# Mutations in a minibinder against a Pseudomonas DUF1824 family protein

The target is a DUF1824 family protein from Pseudomonas.

Target sequence: MDTCQSFSTVEIKNLVFQHLCDCSPAQQVVFAACRVPFYACTRLRFGEPEDVLVVAELPNGILYFGEGDEGFGLGLPDGQGRLHCQGQYALALTQALSRAGFHR

Starting binder sequence: MRRRSRRERRLERIRQAFPALRRLFRQALDFIASADPSDPEETARTVPAALDLMAWIIEEMLEELQ

All structures and binding effects described here are computed, not measured.

## Round 1: L24I

L24, in the binder's first helix, lies against target F17, L20 and C21. The predicted effect of L24I is weaker binding than that of the parent sequence, meaning the best design so far, here the starting binder.

The variant has no reliable modelled pose. Isoleucine is as hydrophobic as leucine but branches closer to the backbone, a shape that may fit poorly in the starting arrangement. The mutation is dropped.

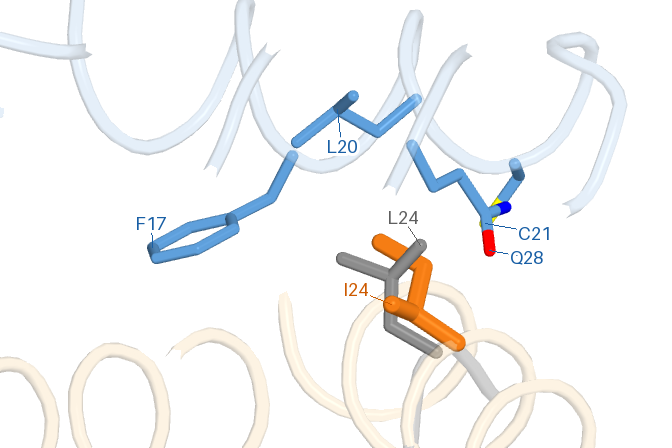
Binder L24I beside target F17, L20, C21 and Q28, with the old side chain in gray, the new one in orange and target residues in blue. Throughout, dashed lines are the polar contacts of just the one model drawn; the text counts only contacts that most of the models share.

## Round 2: A49T

A49, in the binder's second helix, rests on target V29. Set against the parent sequence, the A49T variant is predicted to be a weaker binder.

Its position on the target is uncertain, so T49 has no assignable contacts. The space next to V29 may be too tight for anything much larger than alanine's methyl group. A49 stays.

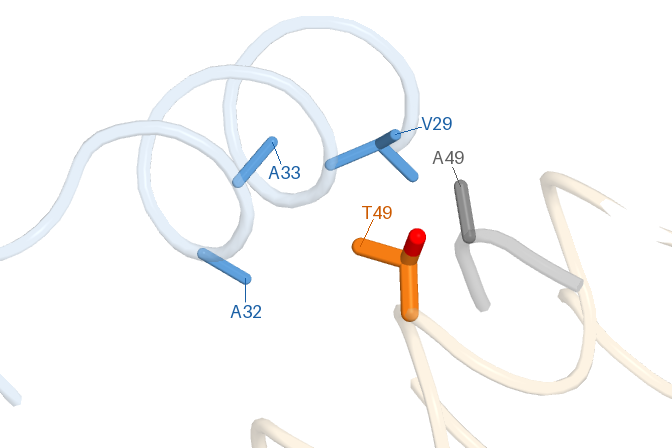
Binder A49T with target V29, A32 and A33.

## Round 3: L21F

Binder L21, in the first helix, contacts target F17. The binder bearing L21F is expected to hold the target less well than the parent sequence.

No dependable pose emerges. Neighbouring aromatic rings can pack favorably, but a rigid ring may be hard to accommodate where leucine sits. The mutation is not kept.

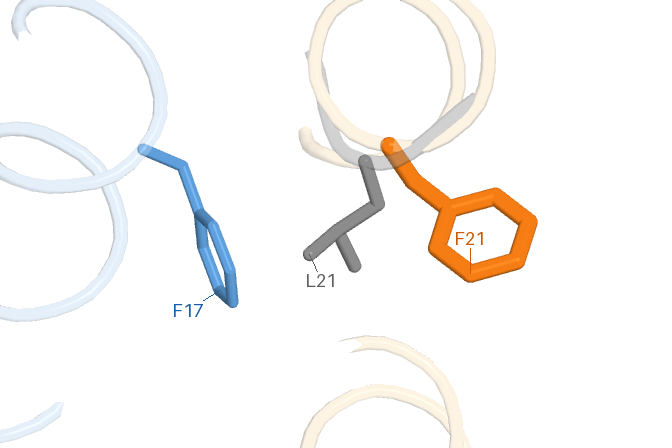
Binder L21F next to target F17.

## Round 4: L24F

This mutation places a ring at binder position 24, where leucine meets target F17, L20 and C21. The computed effect of L24F is much weaker binding.

The complex is again poorly defined. The penalty exceeds that of isoleucine, which suggests that added bulk is more disruptive here than altered branching. The starting binder remains the parent sequence.

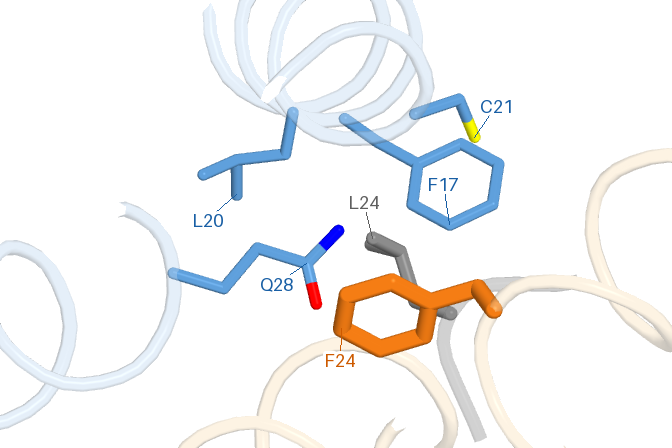
Binder L24F among target F17, L20, C21 and Q28.

## Round 5: S5T + A55G

Binder S5 lies in a loop near the N terminus and A55 in the second helix, and neither touches the target consistently. Compared with the parent sequence, the S5T + A55G variant is a stronger predicted binder.

T5 and G55 make no persistent contact either, while binder F31 loses target V29 and binder L53 loses target A32. These contacts do not explain the gain, and neither mutation can be credited alone. Both are carried forward.

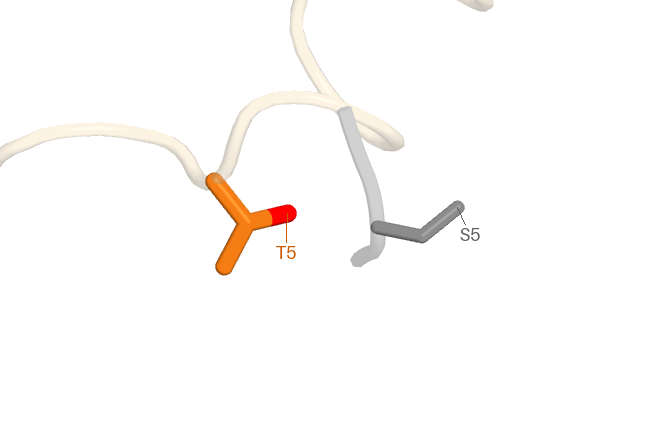
Binder S5T, with the old binder laid onto the new pose and no target residue near enough to draw.

## Round 6: A50E

A50, in the binder's second helix, only grazes target V29. The binder carrying A50E is predicted to grip the target far better than the parent sequence.

E50 itself merely brushes target Q28, but the pose shifts. Binder R23 and D52 gain salt bridges to target D22 and R35, respectively, the latter also seen in the starting design, and binder T46 settles on target P25. Meanwhile, binder A20 leaves target Q18, and binder L21 and L24 leave target F17.

The benefit therefore seems indirect: a longer, charged side chain may favor a placement in which charges elsewhere pair well. A50E joins the parent sequence.

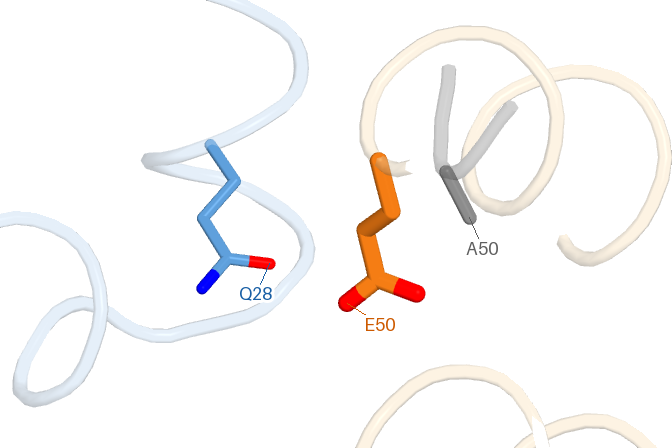
Binder A50E near target Q28, with the old binder laid onto the new pose.

## Round 7: R45Y + I57E

In the binder's second helix, R45 lightly touches target V29 and I57 sits against target F17. The predicted effect of R45Y + I57E is a large loss of binding strength.

The model cannot place this variant with confidence. A carboxylate against the F17 ring would be costly to strip of water, but the tyrosine could also contribute. Both mutations are discarded.

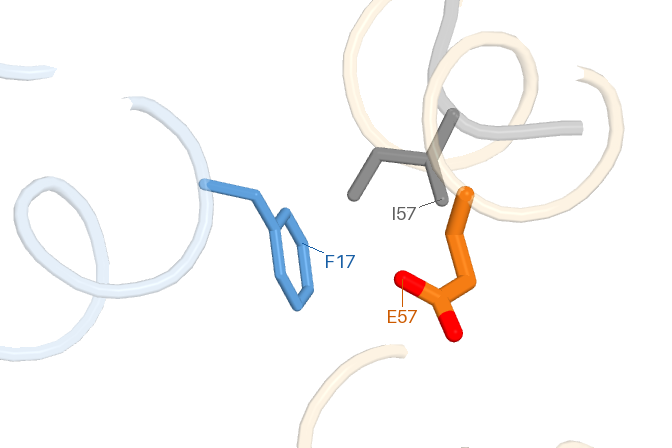
Binder I57E beside target F17.

## Round 8: R45W + I57F

The same binder positions, R45 at the edge of target V29 and I57 on target F17, now receive aromatic residues. Relative to the parent sequence, the R45W + I57F variant is a far weaker binder in the model.

No trustworthy pose results. Position 57 stays hydrophobic, so crowding by either ring or loss of the R45 charge is a possible cause. The pair cannot be separated, and neither is retained.

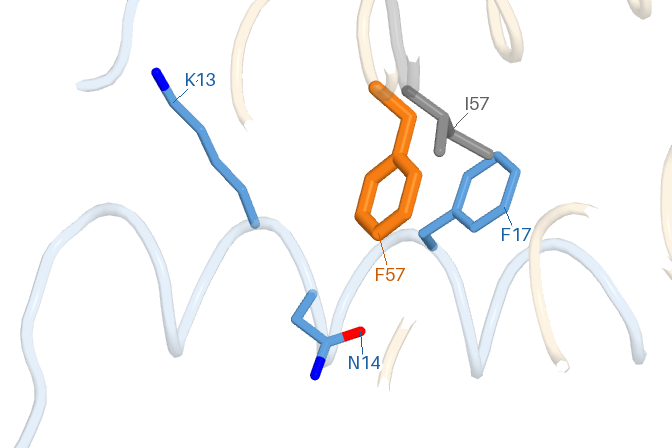
Binder I57F with target K13, N14 and F17.

## Round 9: R10K

R10, early in the binder's first helix, has no lasting contact with the target. The binder bearing R10K is expected to bind about as well as the parent sequence.

K10 likewise stays off the target. Keeping a positive charge outside the interface plausibly changes little, and R10 is left in place.

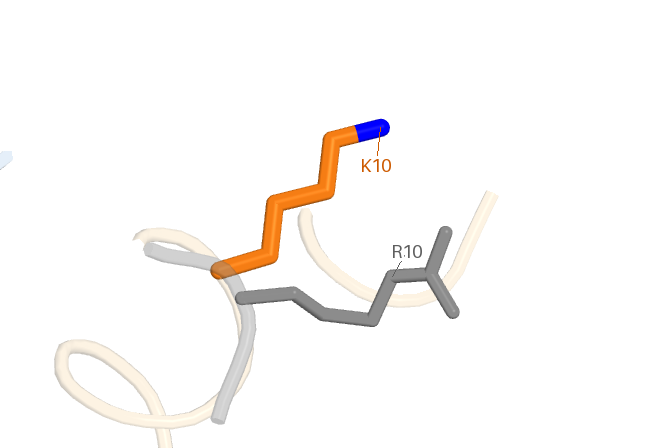
Binder R10K, with no target residue close enough to be shown.

## Round 10: L53F + E60R

Both positions are in the binder's second helix. L53 nestles among target L20, Q28 and A32, while E60 lies on target K13 and F17 and forms a salt bridge with K13. The computed effect of L53F + E60R is much weaker binding.

The pose is unreliable. Phenylalanine may overfill the leucine site, and arginine would put a positive charge beside target K13. Either could account for the loss, and both are dropped.

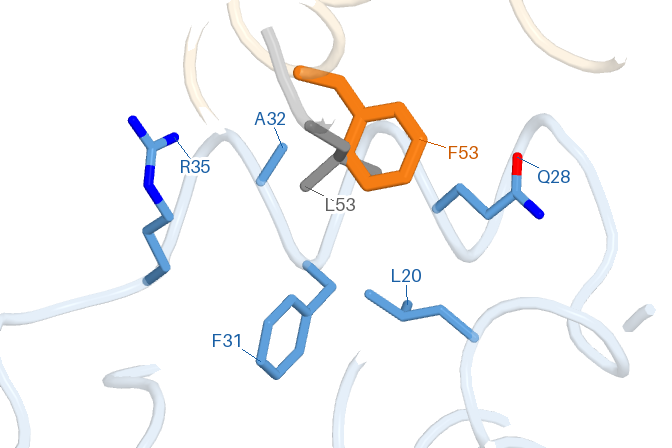
Binder L53F among target L20, Q28, F31, A32 and R35.

## Round 11: I57R

Binder I57, which contacts target F17, is now mutated alone. Set against the parent sequence, the I57R variant is predicted to be a much weaker binder.

It has no well-defined position on the target. This single mutation suggests that the site beside F17 tolerates a long, charged side chain poorly, consistent with the earlier variant containing I57E. Isoleucine stays.

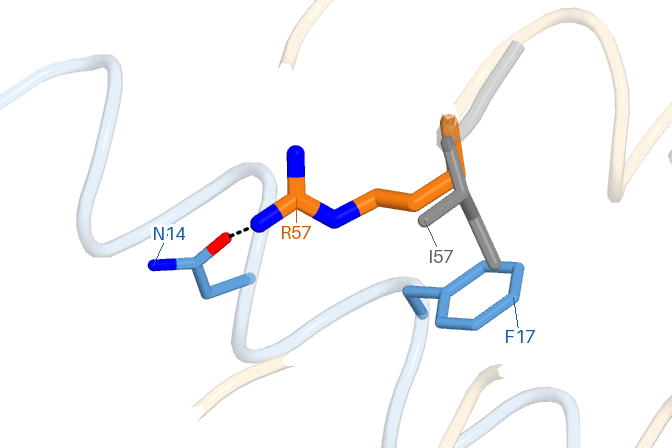
Binder I57R near target N14 and F17.

## Round 12: A49N

Binder A49 still rests on target V29. With A49N, the binder is expected to hold the target far less well than the parent sequence.

N49 touches target V29 and A32. Binder T46 moves from target P25 to V29, and binder F31 also loses P25. As with threonine, the larger side chain may disturb a close fit, and its amide has no polar partner in these target side chains. The mutation is rejected.

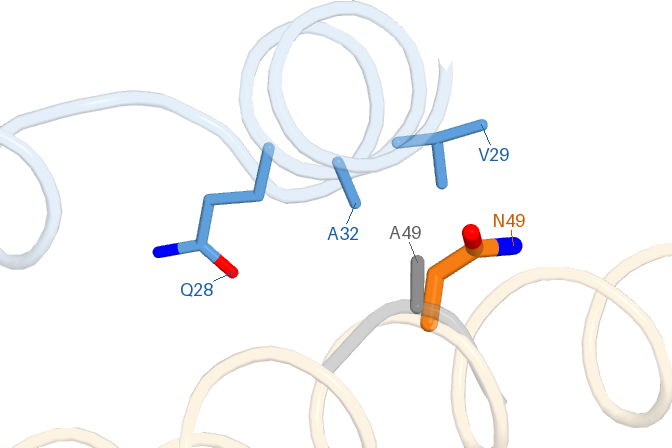
Binder A49N with target Q28, V29 and A32.

## Round 13: E60F

Binder E60 lies along target K13 and F17, pairing its charge with K13. The predicted effect of E60F is stronger binding.

The salt bridge disappears, but F60 spreads across target V10, K13, N14 and F17. Binder A17 gains a backbone hydrogen bond to target N14, while binder T46 loses its packing on target P25. The ring probably covers enough nonpolar surface, including the hydrocarbon stem of K13, to outweigh the lost ion pair. E60F is carried forward.

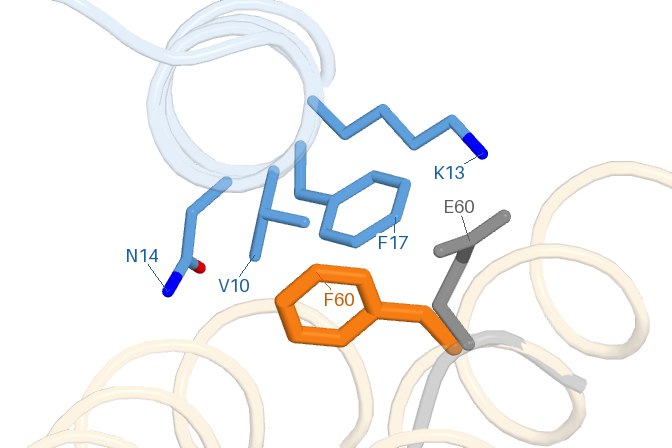
Binder E60F against target V10, K13, N14 and F17.

## Round 14: T46V

T46, in the binder's second helix, now only skims target P25 and V29. Compared with the parent sequence, the T46V variant is a weaker predicted binder.

V46 packs against target V29. Binder A17, A20 and L21 gain packing on target N14, Q18 and F17, respectively. However, binder R13 and A17 lose their backbone hydrogen bonds to N14, and A20 leaves F17. Replacing the hydroxyl with a methyl group may reseat the binder at the expense of these distant interactions. T46 is kept.

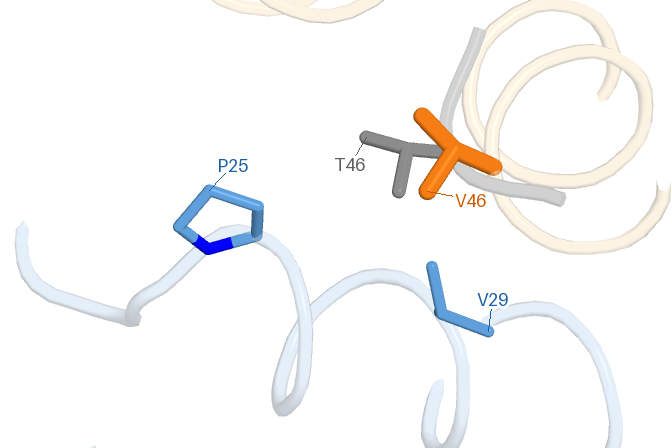
Binder T46V beside target P25 and V29.

## Round 15: I57M

Binder I57 continues to lie against target F17. The binder bearing I57M is modelled as binding about as well as the parent sequence.

M57 preserves that contact. Unlike the charged and aromatic residues tried here, methionine is both nonpolar and flexible, which may let it fill the same space. With no clear gain, I57 remains.

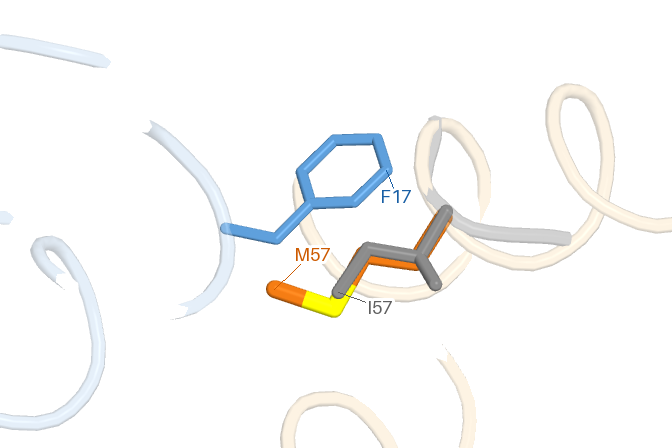
Binder I57M next to target F17.

## Round 16: L24I

In the current parent sequence, binder L24 makes only glancing contact with target C21 and Q28. The predicted effect of L24I is that binding becomes neither stronger nor weaker.

I24 packs against target C21, and binder T46 regains target P25. The contrast with round 1 may reflect the shifted pose, in which position 24 no longer presses on target F17 and its exact shape matters less. The mutation is not adopted.

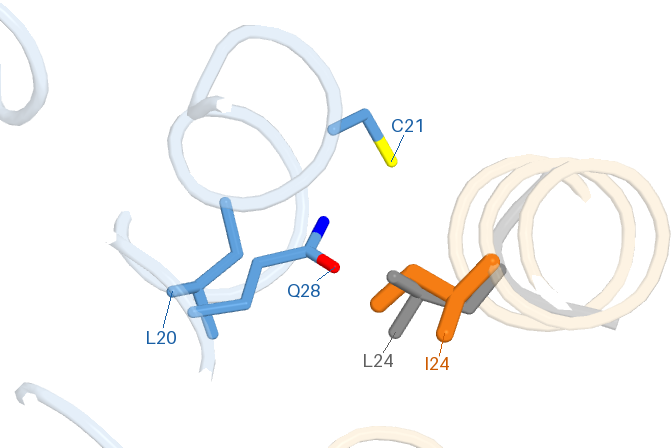
Binder L24I with target L20, C21 and Q28.

## Round 17: L51I

L51, in the binder's second helix, does not regularly contact the target. Against the parent sequence, the L51I variant is computed to be a far weaker binder.

I51 also stays clear of the target, yet the interface rearranges. Binder A20 gains target Q18, and binder L21 and L24 return to target F17. Binder R13 leaves target V10, and binder R13 and A17 lose their backbone hydrogen bonds to target N14. Branching near the backbone may alter how the binder's helices fit together, moving the first helix on the target. L51 stays.

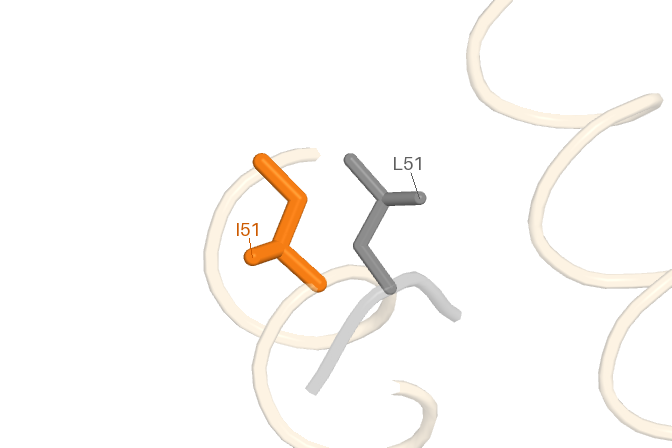
Binder L51I, with no target residue within drawing range.

## Round 18: A49V

Binder A49, lying on target V29, is replaced by a larger nonpolar residue. The binder carrying A49V is predicted to hold the target much less well than the parent sequence.

V49 keeps the V29 contact, but binder A17 loses its backbone hydrogen bond to target N14. Threonine, asparagine and valine all lower predicted binding, so size is a likelier limit here than polarity. The mutation is dropped.

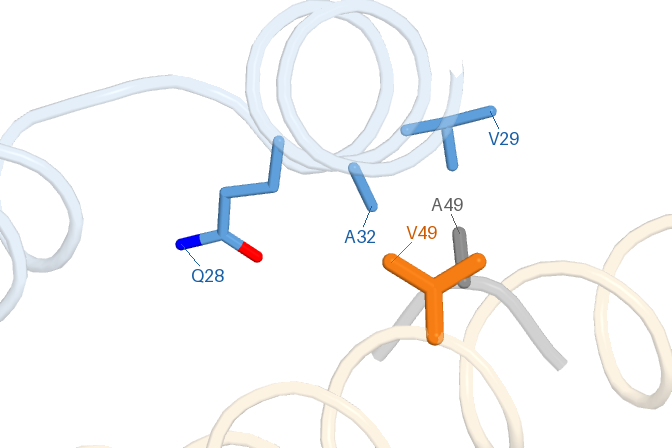
Binder A49V with target Q28, V29 and A32.

## Final design

The best design combines S5T + A50E + A55G + E60F. It is predicted to bind far more strongly than the starting binder, with a confidently modelled interface.

Final binder sequence: MRRRTRRERRLERIRQAFPALRRLFRQALDFIASADPSDPEETARTVPAELDLMGWIIEFMLEELQ

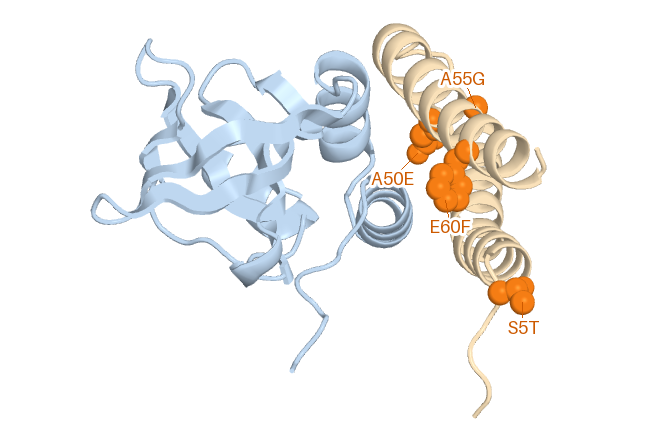
The whole final complex, with the target in pale blue, the binder in pale orange and side chains that differ from the start as orange spheres.

## What the predictions favor

The modelled site is mostly helical, and target F17 is central to it, contacting binder A20, W56, I57 and F60. The binder's second helix supplies most of the nonpolar packing. The predictions favor phenylalanine over glutamate at binder position 60, isoleucine or methionine at 57, and a small alanine at 49, facing target V29. Binder L53 sits among target L20, Q28 and A32, and binder W56 spans target V16, F17, F31, R35 and F38, although neither is mutated alone.

Polar contacts flank this patch. Binder R23 and D52 form salt bridges with target D22 and R35, binder Q27 hydrogen-bonds to target Q28 and the C21 backbone, and binder R13 and A17 make backbone hydrogen bonds to target N14. Their individual contributions are untested, but every variant that loses a hydrogen bond to N14 has weaker predicted binding. Binder residues with little or no target contact also matter: the predictions favor glutamate at 50, threonine at 46 and leucine at 51, probably through their effect on the pose.

The changes to avoid in the binder are enlarging position 49, placing charge at 57 and introducing phenylalanine at 21 or 24, the last two tested only in the starting design. Aromatic residues at 45 or 53 are suspect, but occur only alongside other mutations.